Client: The target is the Acyl-CoA thioesterase-like N-terminal HotDog domain-containing protein from Actinomycetes.

Target sequence: MTTTDPATPTDPTHPGPRHPGPRHPEPAPTDGSAVMRELIPTSPFVVVLGITLEWIGDGRAELRMPFRHELTTVGEMVHGGALGACADVGIMAAAWAGREIPDKLRGVTTSMSVNFLRPLQAEDLRIVADRLHNGKRLCHCTVDLLGATSGTLVARATGTYQIG

Starting minibinder: SAAKLIIVEIKKELKTASGEEREELEDALEYLEEHPEAPEELNPYERRQAIFNMAVFMILYRKERKKYGKTKKARREALKKALKIVEGAEFQ

Computed backbone of the complex, before any changes:
């Protein structure tokens, strides 16, 4: 149960609705959030890691990586490389979140720094990403990597992302 | 090509589509099949790519269609632009 429910809308600390509410049907947004909703479940390496998109809005995204033993370095300690990949995916998601889709559908993380602060042991990862600055083609993002149950700040990342 | 992959996925979606979504998919299929060379089978990576390509192509078509109005010429321009953008997609 604990590692198999990656896209639950039941987290009461989630900022705002994860999807449009159950009031009136509305067309899906046609912005960068919509692109990320399609890319995350279809990108092969993102799928290998098991990362799912929990919520995405203007300049912010929350994702989850369920714990699996294949993600560990030894024992039940999640590999730092998997945490780094989560940060990279978070930077991308936040960079695209709520943004007008450019005429060139292109994006790349251009820099990333990750500080590993505490181990993540046998616990799902919560990925909380924010776009801090919105340049024309380059934006700055931060990612908090948290134990999904404990709330422990396992790692913190910053990076830059180029769109278009 | 992205068009080939999109055609395969559109045909799959048409098996269950109705209403406006079906009409949009039929518009897209008509346009794309003017140059049809769909593969016979897709491996797992091609299937994921086809799903992504079709979904984003339709997002872009709907977005561009709002700019161009409702004529057949306008729909074809929106489809052409959407395909060009998907074919140039690069994510790293």
């Amino acid at each position: 149960m604990t590692t198999t429910d990656p896209a639950t809308p039941t987290d009461p600390t989630h900022p705002g609705p994860r999807h449009p509410g159950p009031r009136h049907p509305e067309p899906a947004p046609t912005d960068g959030s919509a692109v990320m909703r399609e890319l995350i479940p279809t990108s092969p390496f993102v799928v290998v890691l098991g990362i799912t998109l929990e919520w995405i809005g203007d300049g912010r995204a929350e994702l989850r990586m369920p714990f699996r033993h294949e993600l560990t370095t030894v024992g039940e300690m999640v590999h730092g490389g998997a945490l780094g990949a989560c940060a990279d995916v978070g930077i991308m998601a936040a960079a695209w979140a709520g943004r007008e889709i450019p005429d060139k559908l292109r994006g790349v993380t251009t820099s990333m720094s990750v500080n590993f602060l505490r181990p993540l042991q046998a616990e799902d990862l919560r990925i909380v990403a924010d776009r801090l600055h919105n340049g024309k083609r380059l934006c700055h993002c931060t990612v908090d990597l948290l134990g999904a149950t404990s709330g422990t700040l396992v790692a913190r990342a910053t990076g830059t992302y180029q769109i278009g | 090509s992205a068009a080939k992959l999109i055609i395969v996925e559109i045909k799959k979606e048409l098996k269950t589509a109705s209403g406006e979504e079906r009409e949009e998919l039929e518009d897209a299929l008509e346009y794309l099949e003017e140059h049809p060379e769909a593969p016979e089978e897709l491996n797992p990576y091609e299937r994921r790519q086809a799903i992504f390509n079709m979904a984003v192509f339709m997002i872009l078509y709907r977005k561009e269609r709002k700019k161009y109005g409702k004529t057949k010429k306008a729909r074809r321009e929106a489809l052409k632009k959407a395909l060009k953008i998907v074919e140039g997609a690069e994510f790293q």

Consultant: All structures and changes in binding here are computed, not measured.

Client: The first step is V8A+I85M. Binder V8 has no steady target contact, while I85, in helix 4, touches target D103 and L105. What happens?

Consultant: Predicted affinity is about unchanged, so the start remains the reference, the design each step builds on. M85 keeps D103 but loses L105, and binder K63 gains target I101.

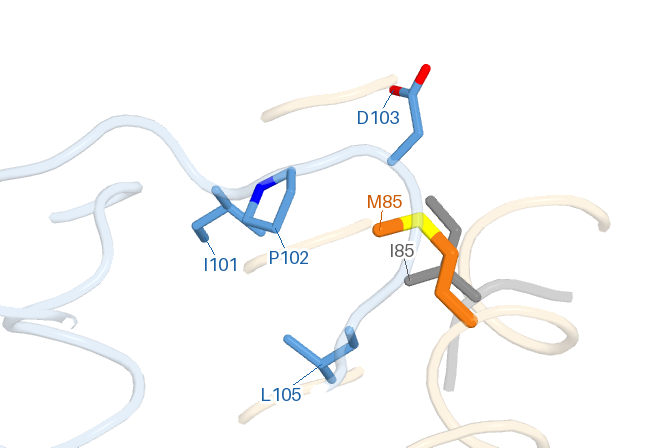
I85M near target I101, D103 and L105, with the old side chain gray, the new one orange and target residues blue. These views use one predicted model apiece and draw its polar contacts as dashes; some don't hold up in repeat predictions, and the text doesn't count them.

Client: And F52R+F91W? Binder F52, in helix 3, lies against target E38, L39 and T42; F91, on the binder's strand, meets target V35, L39, W96 and L105.

Consultant: Predicted affinity decreases, and no reliable binding arrangement emerges. Arginine may suit the partly nonpolar surface poorly, or tryptophan may be too bulky.

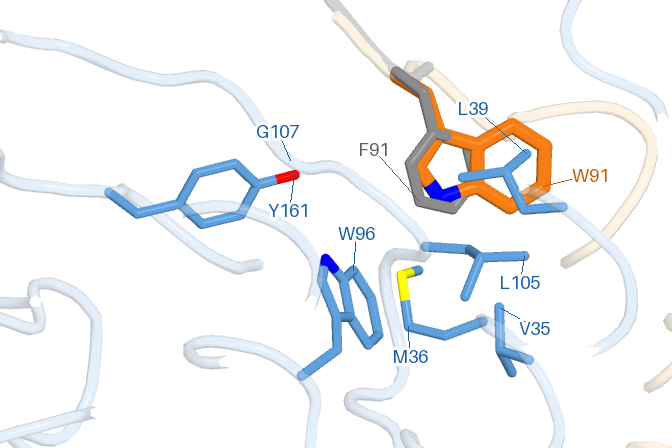
F91W among target V35, L39, W96 and L105.

Client: What about I59M+A89V+Q92V? Binder I59 touches target T30 and A34, loop residue A89 touches target L105, and Q92 contacts target V108 while hydrogen-bonding to G107, backbone to backbone.

Consultant: Predicted affinity holds level, and the reference stays. Those contacts persist, though binder K81 loses its salt bridge to target D103. The backbone pairing probably does not require glutamine.

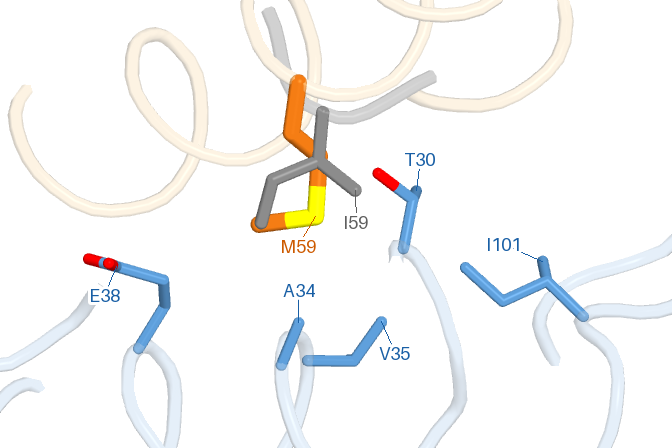
I59M beside target T30 and A34.

Client: Next is V56F+K63L, in helix 3. Binder V56 grazes target E38 and L105, and K63 rests on target T30.

Consultant: There is a large decrease in predicted affinity, with no dependable placement of the binder. Phenylalanine might crowd the interface, but losing the lysine could also matter.

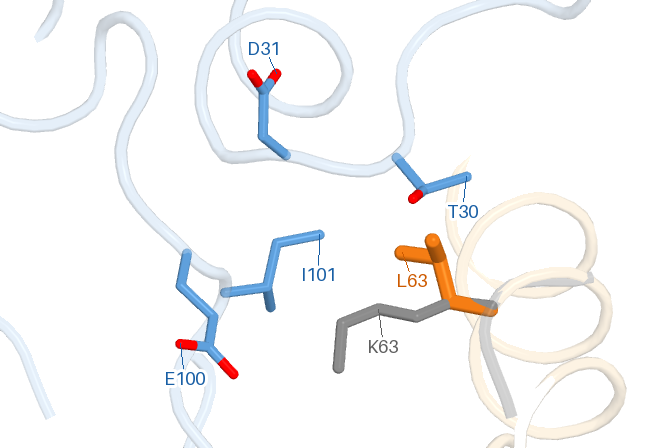
K63L overlaid on the reference pose, near target T30, E100 and I101.

Client: How about R48Y+V56A? This shrinks the same valine and replaces binder R48, which touches target T42 and V47 from helix 3.

Consultant: Predicted affinity decreases. The modelled complex is too uncertain to show whether the rigid ring or the smaller side chain is responsible.

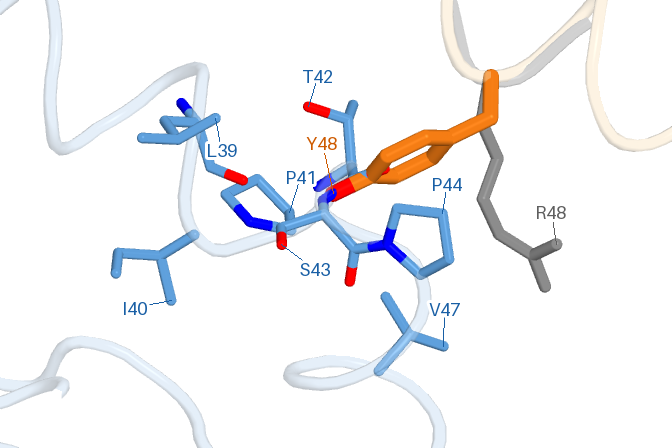
R48Y overlaid on the reference pose, near target T42, P44 and V47.

Client: And R48H+A55Y+A89M? Besides that arginine, it changes binder A55, against target E38, and A89, against target L105.

Consultant: The combination decreases predicted affinity and leaves the binder's position unclear. Tyrosine may not fit where alanine sits, though its effect is not isolated.

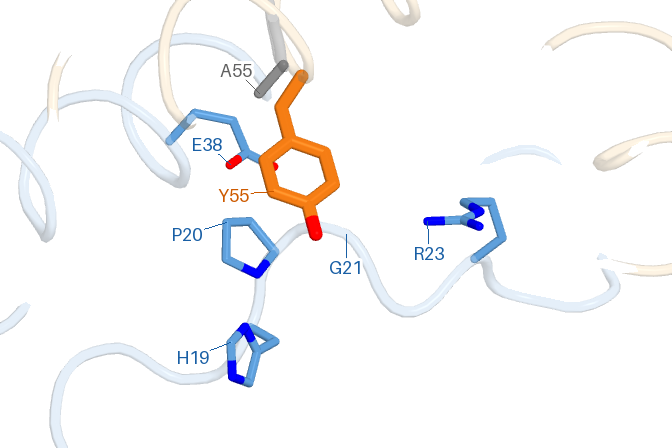
A55Y with target H19, R23 and E38.

Client: What does A55R+K63T do, at the binder positions facing target E38 and T30?

Consultant: Predicted affinity decreases, without a trustworthy structure. Arginine could in principle pair with E38, but there may be too little room, or threonine may be the problem.

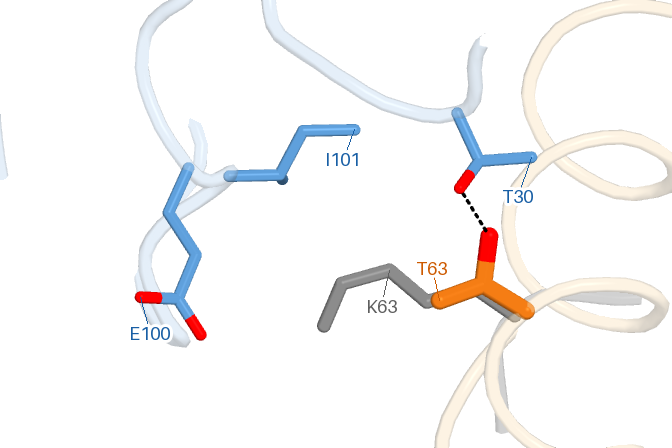
K63T near target T30, E100 and I101.

Client: Then comes I51K+V56A+F91E. Binder I51 touches target T42, V56 brushes the target, and F91 occupies the patch around target W96.

Consultant: Predicted affinity decreases sharply, and the docking is unresolved. Placing glutamate's charge among nonpolar side chains is a likely cost, although the other mutations may contribute.

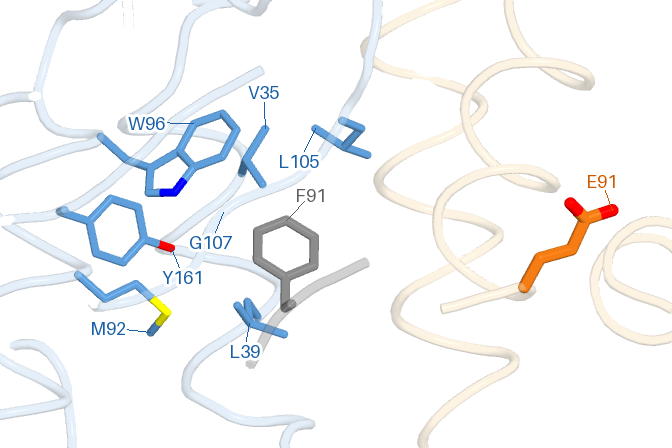
F91E overlaid on the reference pose, among target V35, L39, W96 and L105.

Client: What about R48L+I85M+E90Q? Binder R48 meets target T42 and V47, and I85 meets target D103 and L105. Binder E90 pairs with the backbone of target L105 and G107 and forms a salt bridge with R106.

Consultant: Predicted affinity increases, and this becomes the reference. L48 touches target T42 and P44, M85 keeps D103, and binder K63 gains target I101. Q90 retains the backbone bonds and lies against R106 without the salt bridge. Leucine plausibly suits the nonpolar proline ring, but no mutation earns the credit alone.

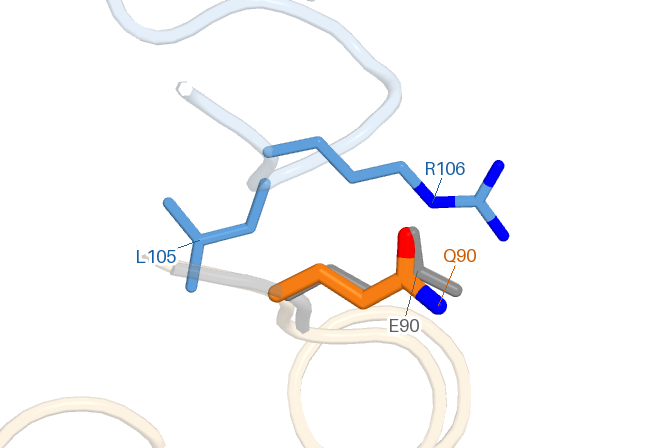
E90Q beside target L105 and R106.

Client: And Y61N+Y68F? Both sit in binder helix 3, with no steady target contact.

Consultant: A large increase in predicted affinity makes this the new reference. Neither new residue steadily touches the target, and binder K63 loses target T30, so the contacts do not explain the gain.

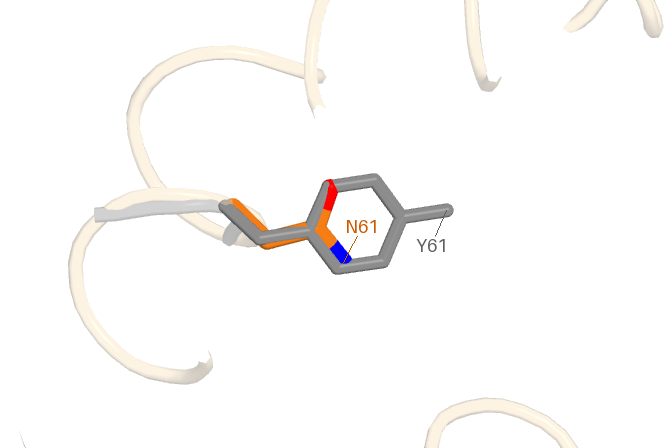
Y61N, with no target residue close enough to draw.

Client: Next is L48F+F52L+F91W. Binder L48 now rests on target P44, F52 covers target E38, L39 and T42, and F91's patch also includes target M36.

Consultant: Predicted affinity decreases greatly, with no convincing arrangement. All the replacements are hydrophobic, which suggests that shape matters too.

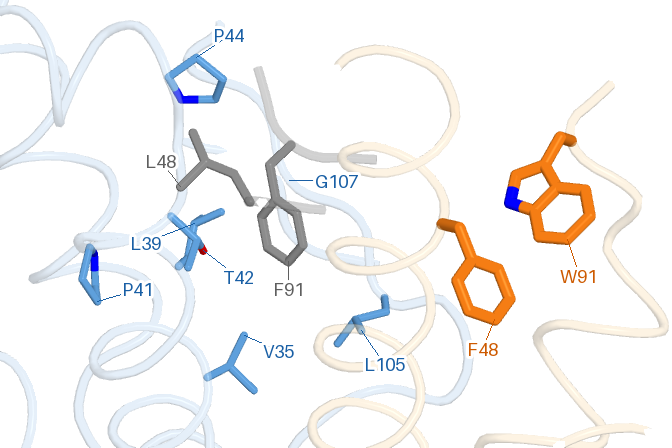
F91W and L48F overlaid on the reference pose, near target V35, L39, P44 and L105.

Client: How does L48R+A55N fare? It restores the binder's arginine near target P44 and replaces its alanine against target E38.

Consultant: It brings a steep decrease in predicted affinity. R48 touches target V47 instead of P44, N55 hydrogen-bonds to E38, and binder V56 also settles against E38. The new bond may not repay the cost of taking polar groups out of water, or of losing leucine.

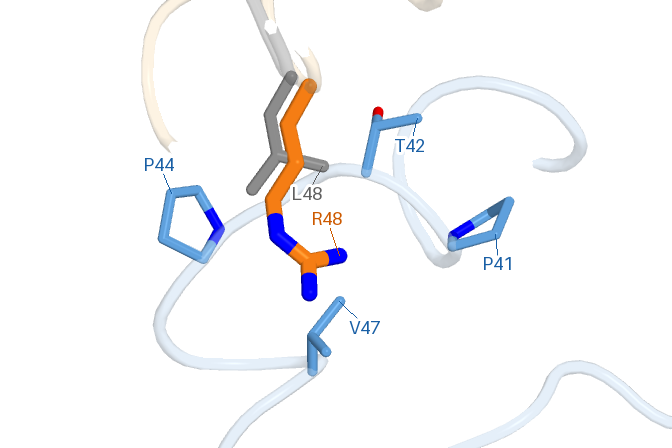
L48R near target T42, P44 and V47.

Client: And L60K+K63N+A89L? Binder L60 and K63 both contact target I101, while A89 contacts target L105.

Consultant: Predicted affinity decreases markedly. K60 only skims target D103, N63 hydrogen-bonds to the backbone of target T30, and binder L89 and V56 touch L105. Losing the I101 packing may be the cost, along with the lost salt bridge from binder K81 to D103.

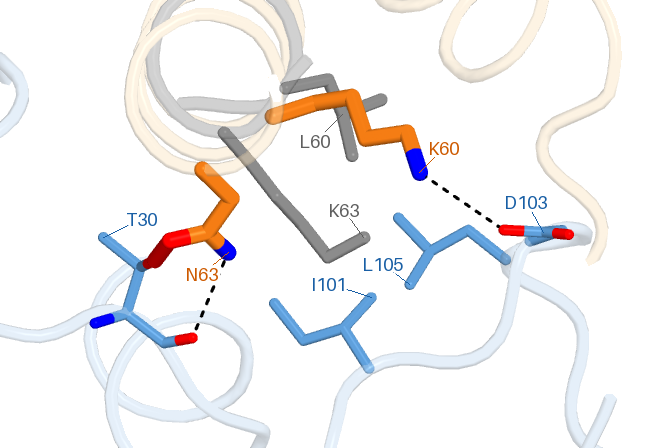
K63N and L60K with target T30, I101 and D103.

Client: What about R62K+M85I+Q90E? Binder R62 grazes target T30, M85 touches target D103, and Q90 runs along target L105 to G107.

Consultant: The decrease in predicted affinity is large, and the binder's placement is uncertain. Undoing the carried mutations at 85 and 90 may hurt, but R62K prevents a clean conclusion.

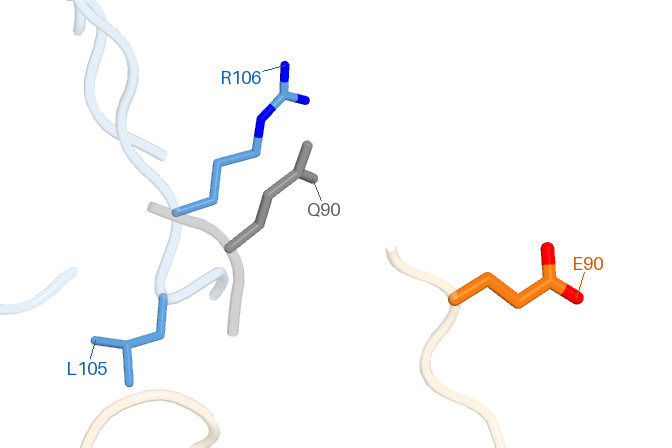
Q90E overlaid on the reference pose, beside target L105 and R106.

Client: And S18K+P36E, at binder loop positions with no steady target contact?

Consultant: Predicted affinity increases, and both mutations join the reference. Neither makes a lasting target contact, so the interface offers no explanation.

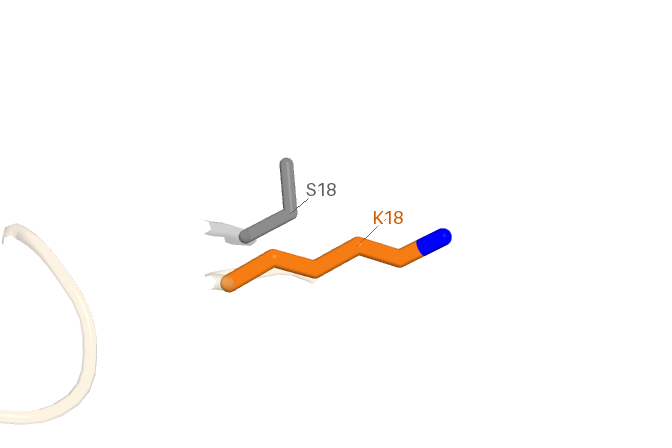
S18K, with no target residue within drawing range.

Client: What happens with F52V+A55H? Both binder residues touch target E38, and F52 also meets target L39 and T42.

Consultant: Predicted affinity decreases substantially, leaving no credible pose. Valine probably cannot cover the ring's footprint, and histidine may crowd E38.

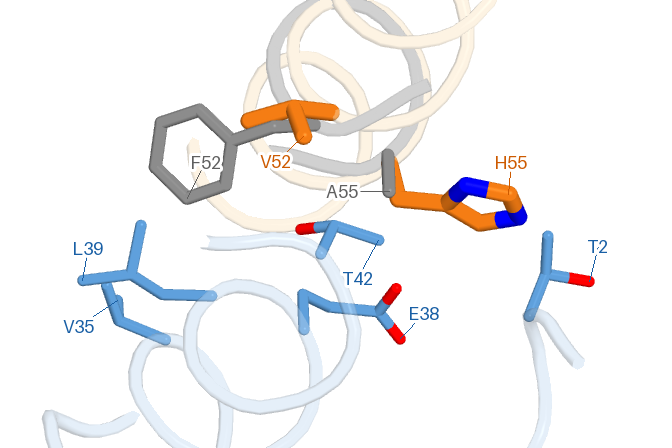
F52V and A55H near target E38, L39 and T42.

Client: And F91K+Q92Y? Binder F91 fills the patch around target W96, and Q92 lies along target G107 and V108.

Consultant: Predicted affinity shows a large decrease, and the new contacts cannot be trusted. As with glutamate, a charge at 91 probably suits the patch poorly, though tyrosine may share the blame.

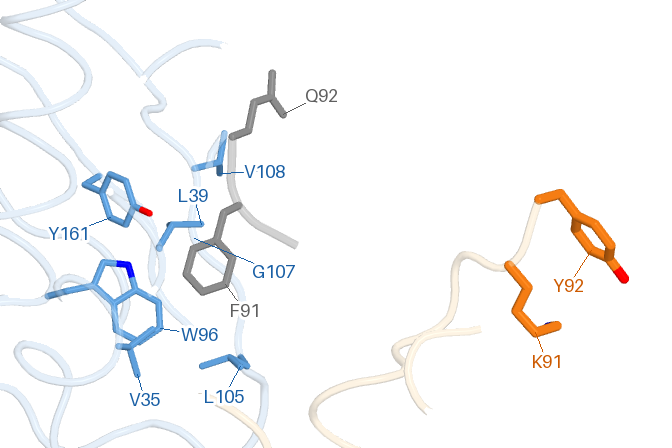
F91K and Q92Y overlaid on the reference pose, near target W96, L105, G107 and V108.

Client: Which design comes out best?

Consultant: The one carrying S18K+P36E+R48L+Y61N+Y68F+I85M+E90Q, with a confidently modelled interface and a large increase in predicted affinity over the start.

Its sequence: SAAKLIIVEIKKELKTAKGEEREELEDALEYLEEHEEAPEELNPYERLQAIFNMAVFMILNRKERKKFGKTKKARREALKKALKMVEGAQFQ

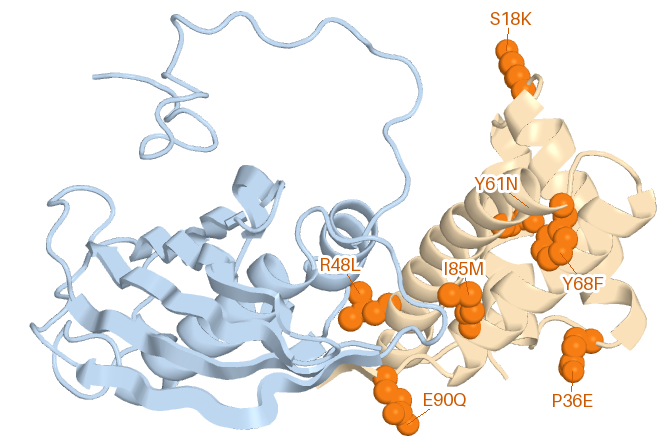
The whole final complex, with the target pale blue, the binder pale orange and side chains that differ from the start as orange spheres.

Client: So what does this target want from a binder?

Consultant: The predictions favor a mostly nonpolar helix face: binder Y45, L48 and I51 over target T42 and P44, F52 on target L39, a small A55 against target E38, I59 on target T30 and A34, and L60 on target I101. Beside it, binder Q90 and Q92 pair with the target's backbone, F91 fills the hydrophobic patch around target W96, and K81 and M85 meet target D103. Mutations outside the contacts also help, for unexplained reasons.

They disfavor designs that replace either of those phenylalanines, enlarge binder positions 55 or 56, or put a charge at 60 or 91. Because the mutations always come in groups, each of these preferences remains an inference.